The target is a bacterial transcriptional activator domain-containing protein from Mesorhizobium.

Target sequence: MDLAQRHDGLAGSLRGAESKLDMTKWPAPVVRMLLGDLTPEATLVAADDPDPAKKTGQACEVNFFTAELNRLQKHDDEALRLYRVALRDCPRTFVEYRAAGAALRALGVSP

Starting minibinder sequence: MSPDDKLIEEFPEEDLSTEEEREQFRKMVQRMREAGGKLSIPMLMPLFFLLKRLGIDPSKVKF

All structures and outcomes described here are model predictions, not experimental results.

The first design introduces Leu51Phe and Leu54Arg into the template, the best binder so far, which at present is the starting sequence. Binder Leu51 grazes target Leu10 and Leu14, while Leu54 rests against target Leu21 and Val31. Assuming the binder acquires both mutations, the complex is predicted to be less stable. The pose shifts: Phe51 takes over target Leu21 and Val31, and Arg54 forms a salt bridge with target Glu61. The new contacts may not repay the loss of those made by binder Lys38 and Leu39. The template is retained.

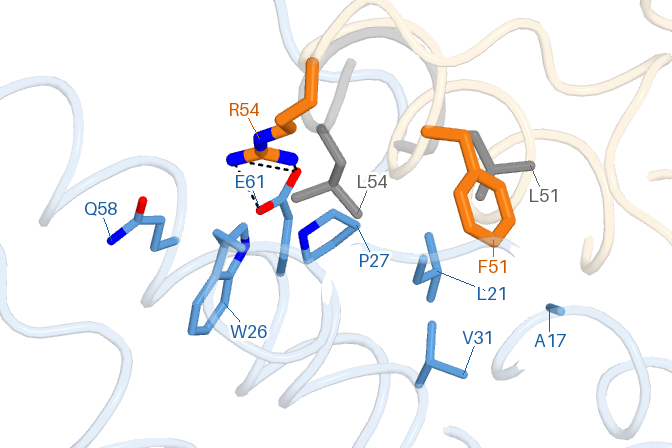
Leu54Arg and Leu51Phe near target Leu21, Pro27, Val31 and Glu61, with the old binder overlaid on the new pose (old side chains gray, new ones orange, target residues blue). Only one of the repeated predictions is pictured each time, with dashes for its possible hydrogen bonds; the text goes by what most predictions agree on, which may be fewer bonds.

The second design combines Leu39Ser, Pro42Ala and Met43Leu. Binder Leu39 contacts target His7 and Leu72, Pro42 covers target Ala99, Ala102 and Ala103, and Met43 meets target Phe65 and Glu68. Provided these mutations are present, the binder's hold is expected to loosen. Ser39 and Ala42 scarcely reach the target, and Leu43 turns toward target Phe64, Ala99 and Ala103. Reduced nonpolar coverage is a likely cause, and the mutations are dropped.

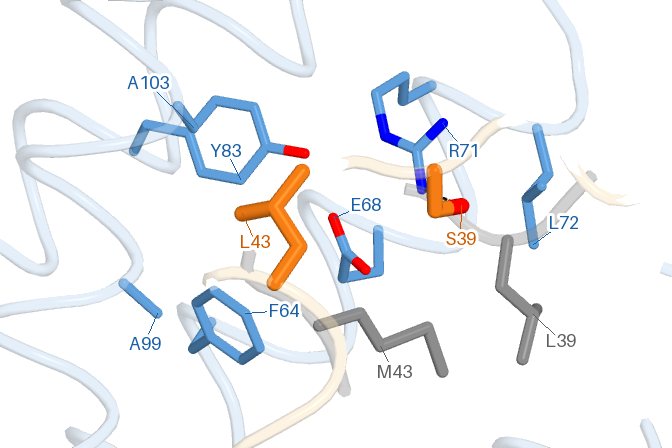
Met43Leu and Leu39Ser with target Phe64, Glu68, Arg71, Leu72, Ala99 and Ala103.

The third design carries Glu10Phe, Leu47Thr and Phe49Trp. Binder Glu10 forms a salt bridge with target Arg105, while Leu47 and Phe49 lie against target Leu10 and Val95, respectively. Checked in silico, the set looks like a downgrade and is not kept. Phe10 reaches target Ala102 but cannot pair with a charge, and Thr47 and Trp49 only brush the surface. Any of these losses could contribute.

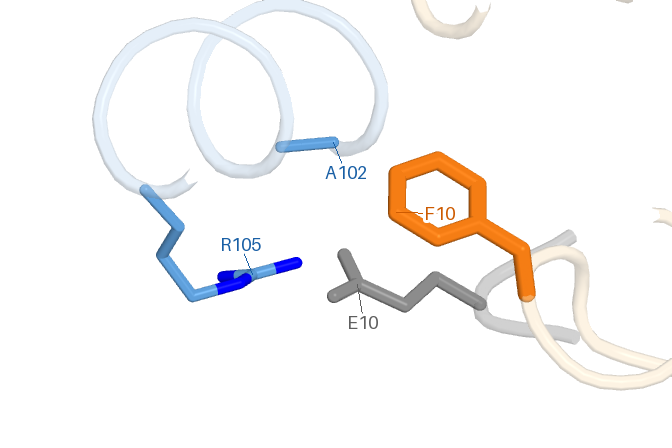
Glu10Phe beside target Ala102 and Arg105.

The fourth design contains Glu10Pro, Leu50Ile and Leu51Tyr. Binder Glu10 pairs with target Arg105, Leu50 contacts target Pro27 and Phe65, and Leu51 is marginal to the interface. With these mutations, the modelled association seems to deteriorate. Ile50 keeps the same partners and Tyr51 hydrogen-bonds to target Ser13, but Pro10 makes no lasting contact. Proline removes the charge and may also disturb the first helix. The template stands.

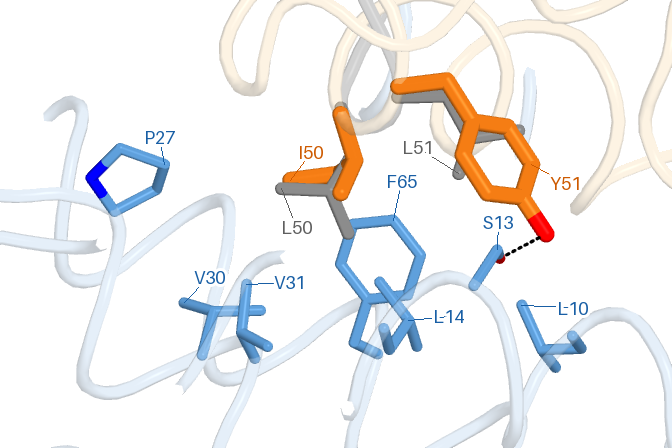
Leu50Ile and Leu51Tyr among target Leu10, Ser13, Pro27 and Phe65.

The fifth design pairs Leu39Ser, at the loop position touching target His7 and Leu72, with Leu51Met, at the edge of target Leu10 and Leu14. Assuming the binder acquires this pair, the predicted complex is less stable, so neither is adopted. Ser39 hydrogen-bonds to target Arg71 and Met51 settles against target Leu10, but binder Lys38 and Ser40 lose their hydrogen bonds. As in the second design, serine may anchor this loop less well than leucine.

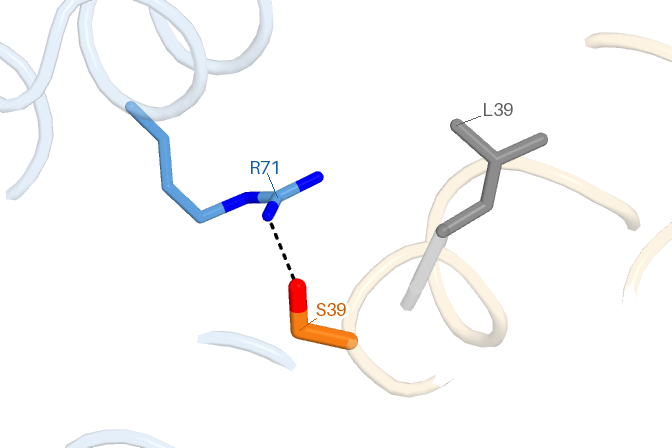
Leu39Ser near target Arg71, with the old binder overlaid on the new pose.

The sixth design introduces Lys38Gln, Leu54Tyr and Lys62Glu. The backbones of binder Lys38 and Lys62 hydrogen-bond to target His7 and Leu10, respectively, and Leu54 contacts target Leu21 and Val31. Provided all three are present, the binder's grip is predicted to stay about the same. Tyr54 lies along target Trp26 and Pro27 and hydrogen-bonds to Glu61. The Glu62 backbone bonds to target Ser19, while Gln38 makes only glancing contact. Gains and losses appear to balance, and the template is unchanged.

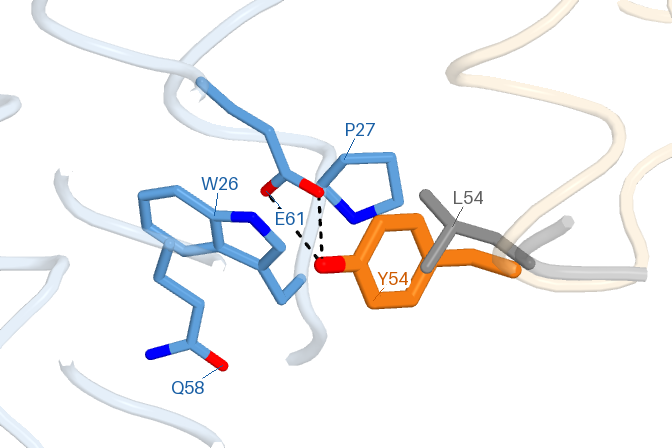
Leu54Tyr near target Trp26, Pro27 and Glu61, with the old binder overlaid on the new pose.

The seventh design makes Glu10Val and Ser40Ala, replacing the binder's salt bridge partner for target Arg105 and its hydrogen bond partner for target Glu68. Evaluated computationally, this looks like a step down. Val10 touches target Ala102, and Ala40 only skims target Glu68 and Arg71. Small nonpolar contacts probably compensate poorly for the polar ones removed. Both mutations are discarded.

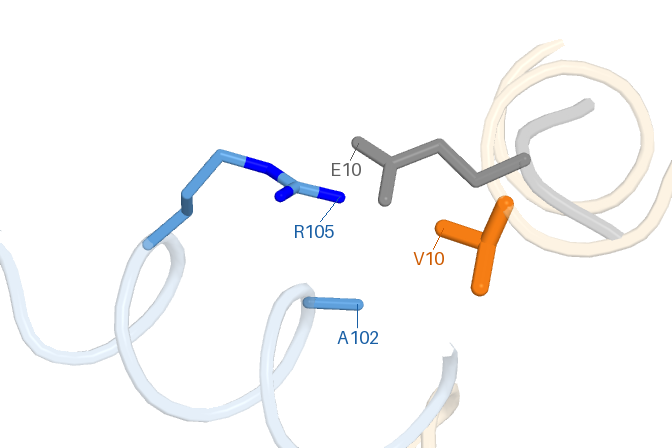
Glu10Val beside target Ala102 and Arg105.

The eighth design carries Leu7Ala and Ile56Leu. Binder Leu7 grazes target Ala102, and Ile56 sits against target Ser13 and Ala17. With this pair, the predicted association seems to weaken. Ala7 has no stable contact, and Leu56 moves to target Lys20 and Leu21 in a shifted pose that detaches binder Lys38 and Leu39 from their partners. Side-chain shape at position 56 may help set the pose, although its effect is not isolated. The template is retained.

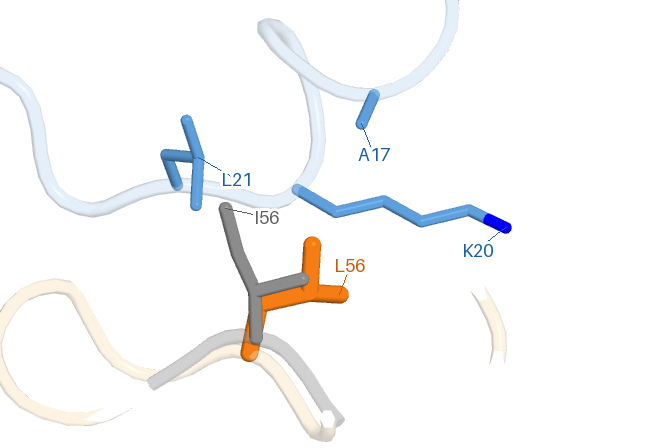
Ile56Leu near target Ala17, Lys20 and Leu21, with the old binder overlaid on the new pose.

The ninth design combines Asp5Glu, Pro12Leu and Met43Phe. Binder Asp5 has no steady partner, Pro12 brushes target Arg98, and Met43 contacts target Phe65 and Glu68. Assuming the binder acquires these mutations, the complex is predicted to be far more stable, and this design becomes the template. Phe43 keeps the partners of methionine, and its rigid ring may fit better beside target Phe65. Glu5 and Leu12 make no lasting contact, but removing proline could reshape the first helix, where binder Glu14 now pairs with target Arg98. The credit cannot be assigned to one mutation.

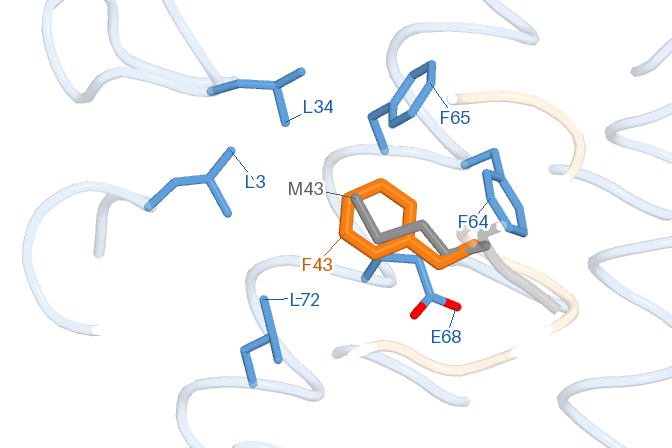
Met43Phe among target Phe64, Phe65, Glu68 and Leu72.

The tenth design contains Arg31Asn, Phe43Met and Met45Arg. Binder Arg31 has no regular target contact, Phe43 meets target Phe65 and Glu68, and Met45 covers target Val95 and Ala99. Provided these changes are made, the computed hold loosens, and the template stands. Asn31 remains unengaged and Met43 keeps the same partners, while Arg45 places a positive charge near target Arg98. Repulsion and loss of the aromatic ring are both plausible causes.

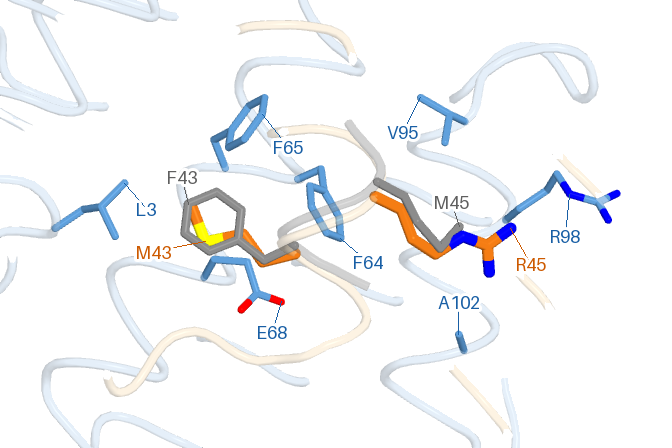
Phe43Met and Met45Arg with target Phe65, Glu68, Val95 and Arg98.

The eleventh design introduces Leu7Met, Phe43Tyr and Leu47Phe. In the template, Leu7 contacts target Ala102, Phe43 contacts target Phe65 and Glu68, and Leu47 contacts target Leu10. Checked in silico, the combination looks like a downgrade and is dropped. Tyr43 and Phe47 both extend to target Leu3, whereas Met7 withdraws slightly and binder Val61 leaves target Leu10. The larger side chains may crowd the site, but the contacts give no clear explanation.

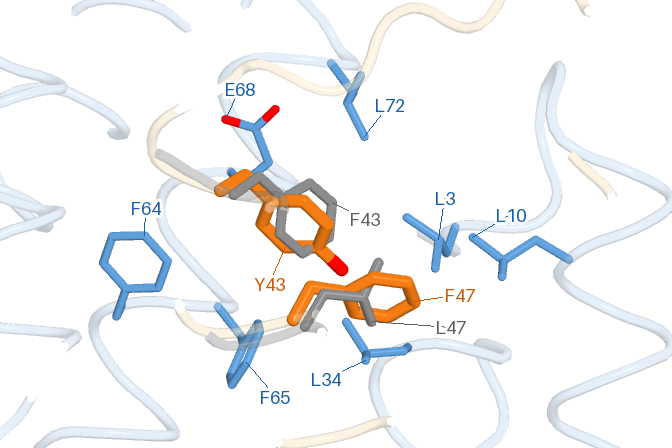
Phe43Tyr and Leu47Phe among target Leu3, Leu10, Phe65 and Glu68.

The twelfth design pairs Lys38Arg with Leu54Met. Binder Lys38 now grazes target Arg6, His7 and Leu72, and Leu54 rests on target Ala17, Leu21 and Val31. With these mutations, the modelled association seems to decline. Arg38 makes backbone hydrogen bonds to target His7 and Arg71 but approaches the like charge of Arg6. Met54 exchanges target Leu21 for Leu14. Repulsion and the loss of the salt bridge from binder Glu14 may outweigh the gains. Neither mutation is kept.

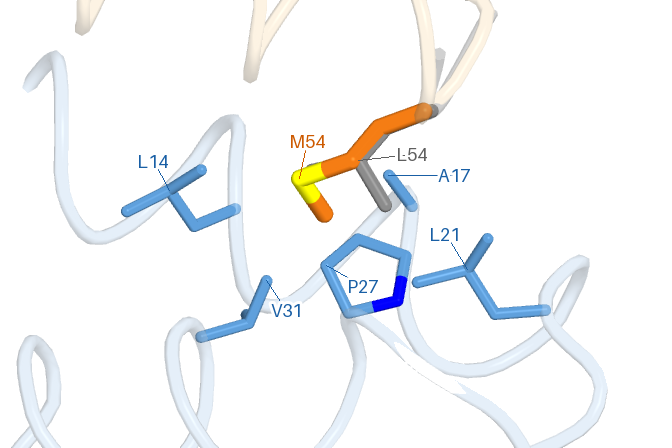
Leu54Met among target Leu14, Ala17, Leu21 and Val31.

The thirteenth design carries Phe43Lys, Pro46Met and Lys62Glu. Binder Phe43 adjoins target Phe65 and Glu68, Pro46 nestles among target Phe64, Phe65, Val95, Glu96 and Ala99, and the Lys62 backbone bonds to target Leu10. Assuming the binder acquires this set, the complex is expected to be far less stable, and the template is retained. No reliable pose emerges, so new contacts cannot be described. Because Lys62Glu was tolerated in the sixth design, charge at position 43 and bulk at position 46 are the likelier causes.

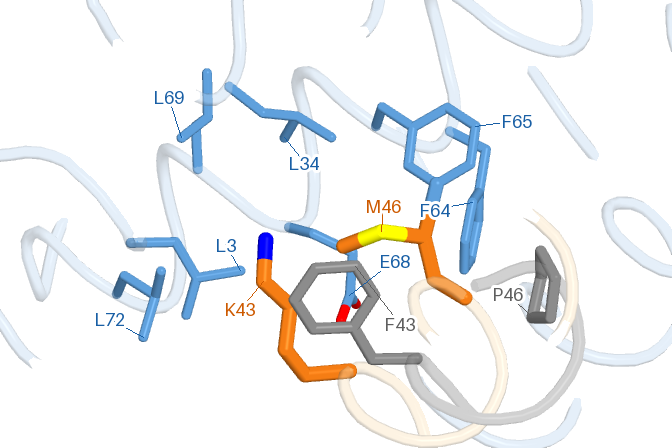
Pro46Met and Phe43Lys with target Phe64, Phe65, Glu68 and Leu72.

The fourteenth design makes Pro3Glu and Met32Asn, at binder positions with no steady target contact. Provided both are present, the binder's hold is predicted to tighten, and this design becomes the template. Glu3 forms a salt bridge with target Arg105, Asn32 remains unengaged, and binder Ser40 loses its hydrogen bond to target Glu68. The added charge pair is the likeliest benefit, although neither mutation is tested alone.

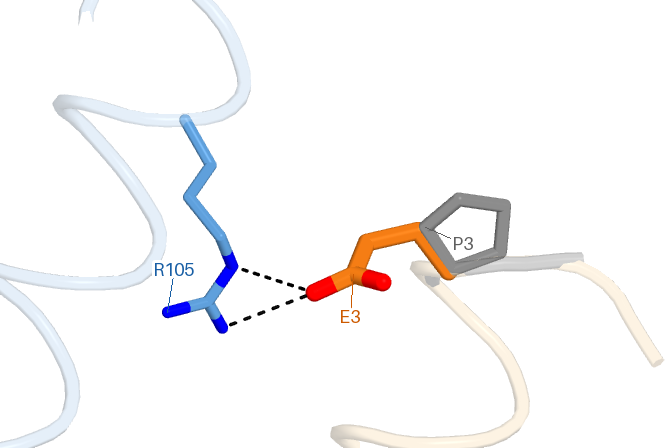
Pro3Glu beside target Arg105.

The fifteenth design combines Phe43Leu and Pro46Arg. Binder Phe43 now contacts target Phe65, Glu68 and Leu72, and Pro46 occupies the site lined by target Phe64, Phe65, Val95, Glu96 and Ala99. In silico, this pair looks like a major downgrade and is discarded. Arg46 forms salt bridges with target Glu61 and Glu96 but gives up Val95 and Ala99, and Leu43 loses target Leu72. Binder Pro42 and Met45 also shed contacts, suggesting that the long arginine prevents the helix from seating closely.

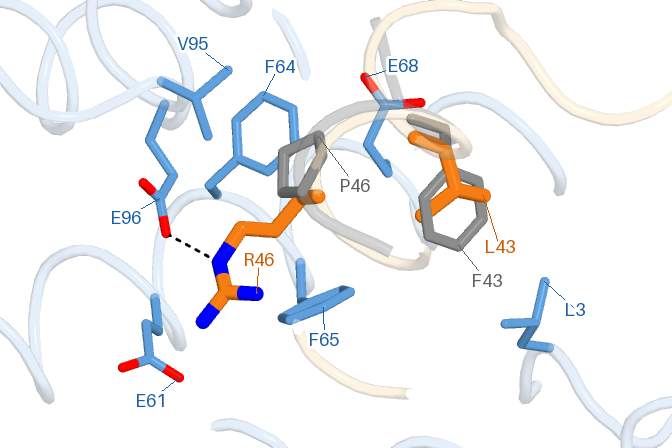
Pro46Arg and Phe43Leu with target Glu61, Phe64, Phe65, Glu68 and Glu96.

The sixteenth design contains Leu12Met, Ser17Pro and Pro46Ala. Binder Leu12 and Ser17 have no lasting target contact, while Pro46 fills the site between target Phe65 and Val95. With these mutations, the predicted association seems to hold. Ala46 retains target Phe64, Phe65 and Glu96, and Met12 and Pro17 stay off the interface. Small size may therefore matter more at position 46 than the proline ring itself. The template is unchanged.

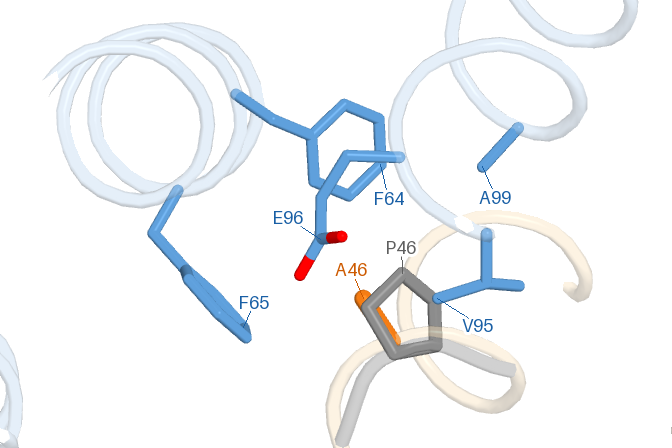
Pro46Ala among target Phe64, Phe65, Val95, Glu96 and Ala99.

The best design overall is the fourteenth, which carries Pro3Glu, Asp5Glu, Pro12Leu, Met32Asn and Met43Phe. It is predicted to bind far better than the starting sequence, with a confidently modelled interface.

Final sequence: MSEDEKLIEEFLEEDLSTEEEREQFRKMVQRNREAGGKLSIPFLMPLFFLLKRLGIDPSKVKF

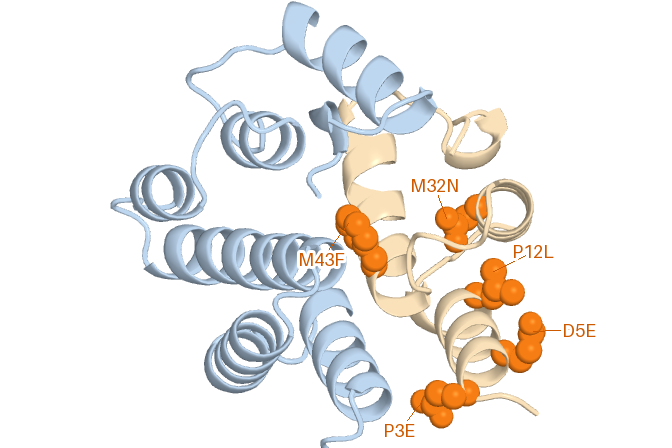
The final complex, with the target in pale blue, the binder in pale orange and side chains that differ from the start as orange spheres.

The predictions favor a closely seated, largely nonpolar third helix, although the mutations were always tested in groups. They prefer phenylalanine at binder position 43, against target Phe65, Glu68 and Leu72, and a small residue, proline or alanine, at position 46 beside target Phe64 and Phe65. Binder Pro42, Met45 and Phe49 cover the target surface from Val95 to Ala103, while Leu47, Leu50, Leu54 and Ile56 extend the contact over target Leu10, Pro27, Val31 and Ala17. Leu39 anchors the preceding loop on target Leu72, and the binder's tail adds side-chain and backbone contacts with target Leu10.

At the rim, the predictions favor acidic residues at binder positions 3, 10 and 15 facing target Arg105 and Arg98, and they retain Arg53 opposite target Glu61. They disfavor designs that remove the charge at position 10, place serine at 39, put long side chains at 46, or bring arginine close to target Arg98 or Arg6. New polar contacts generally do not appear to repay the loss of nonpolar packing.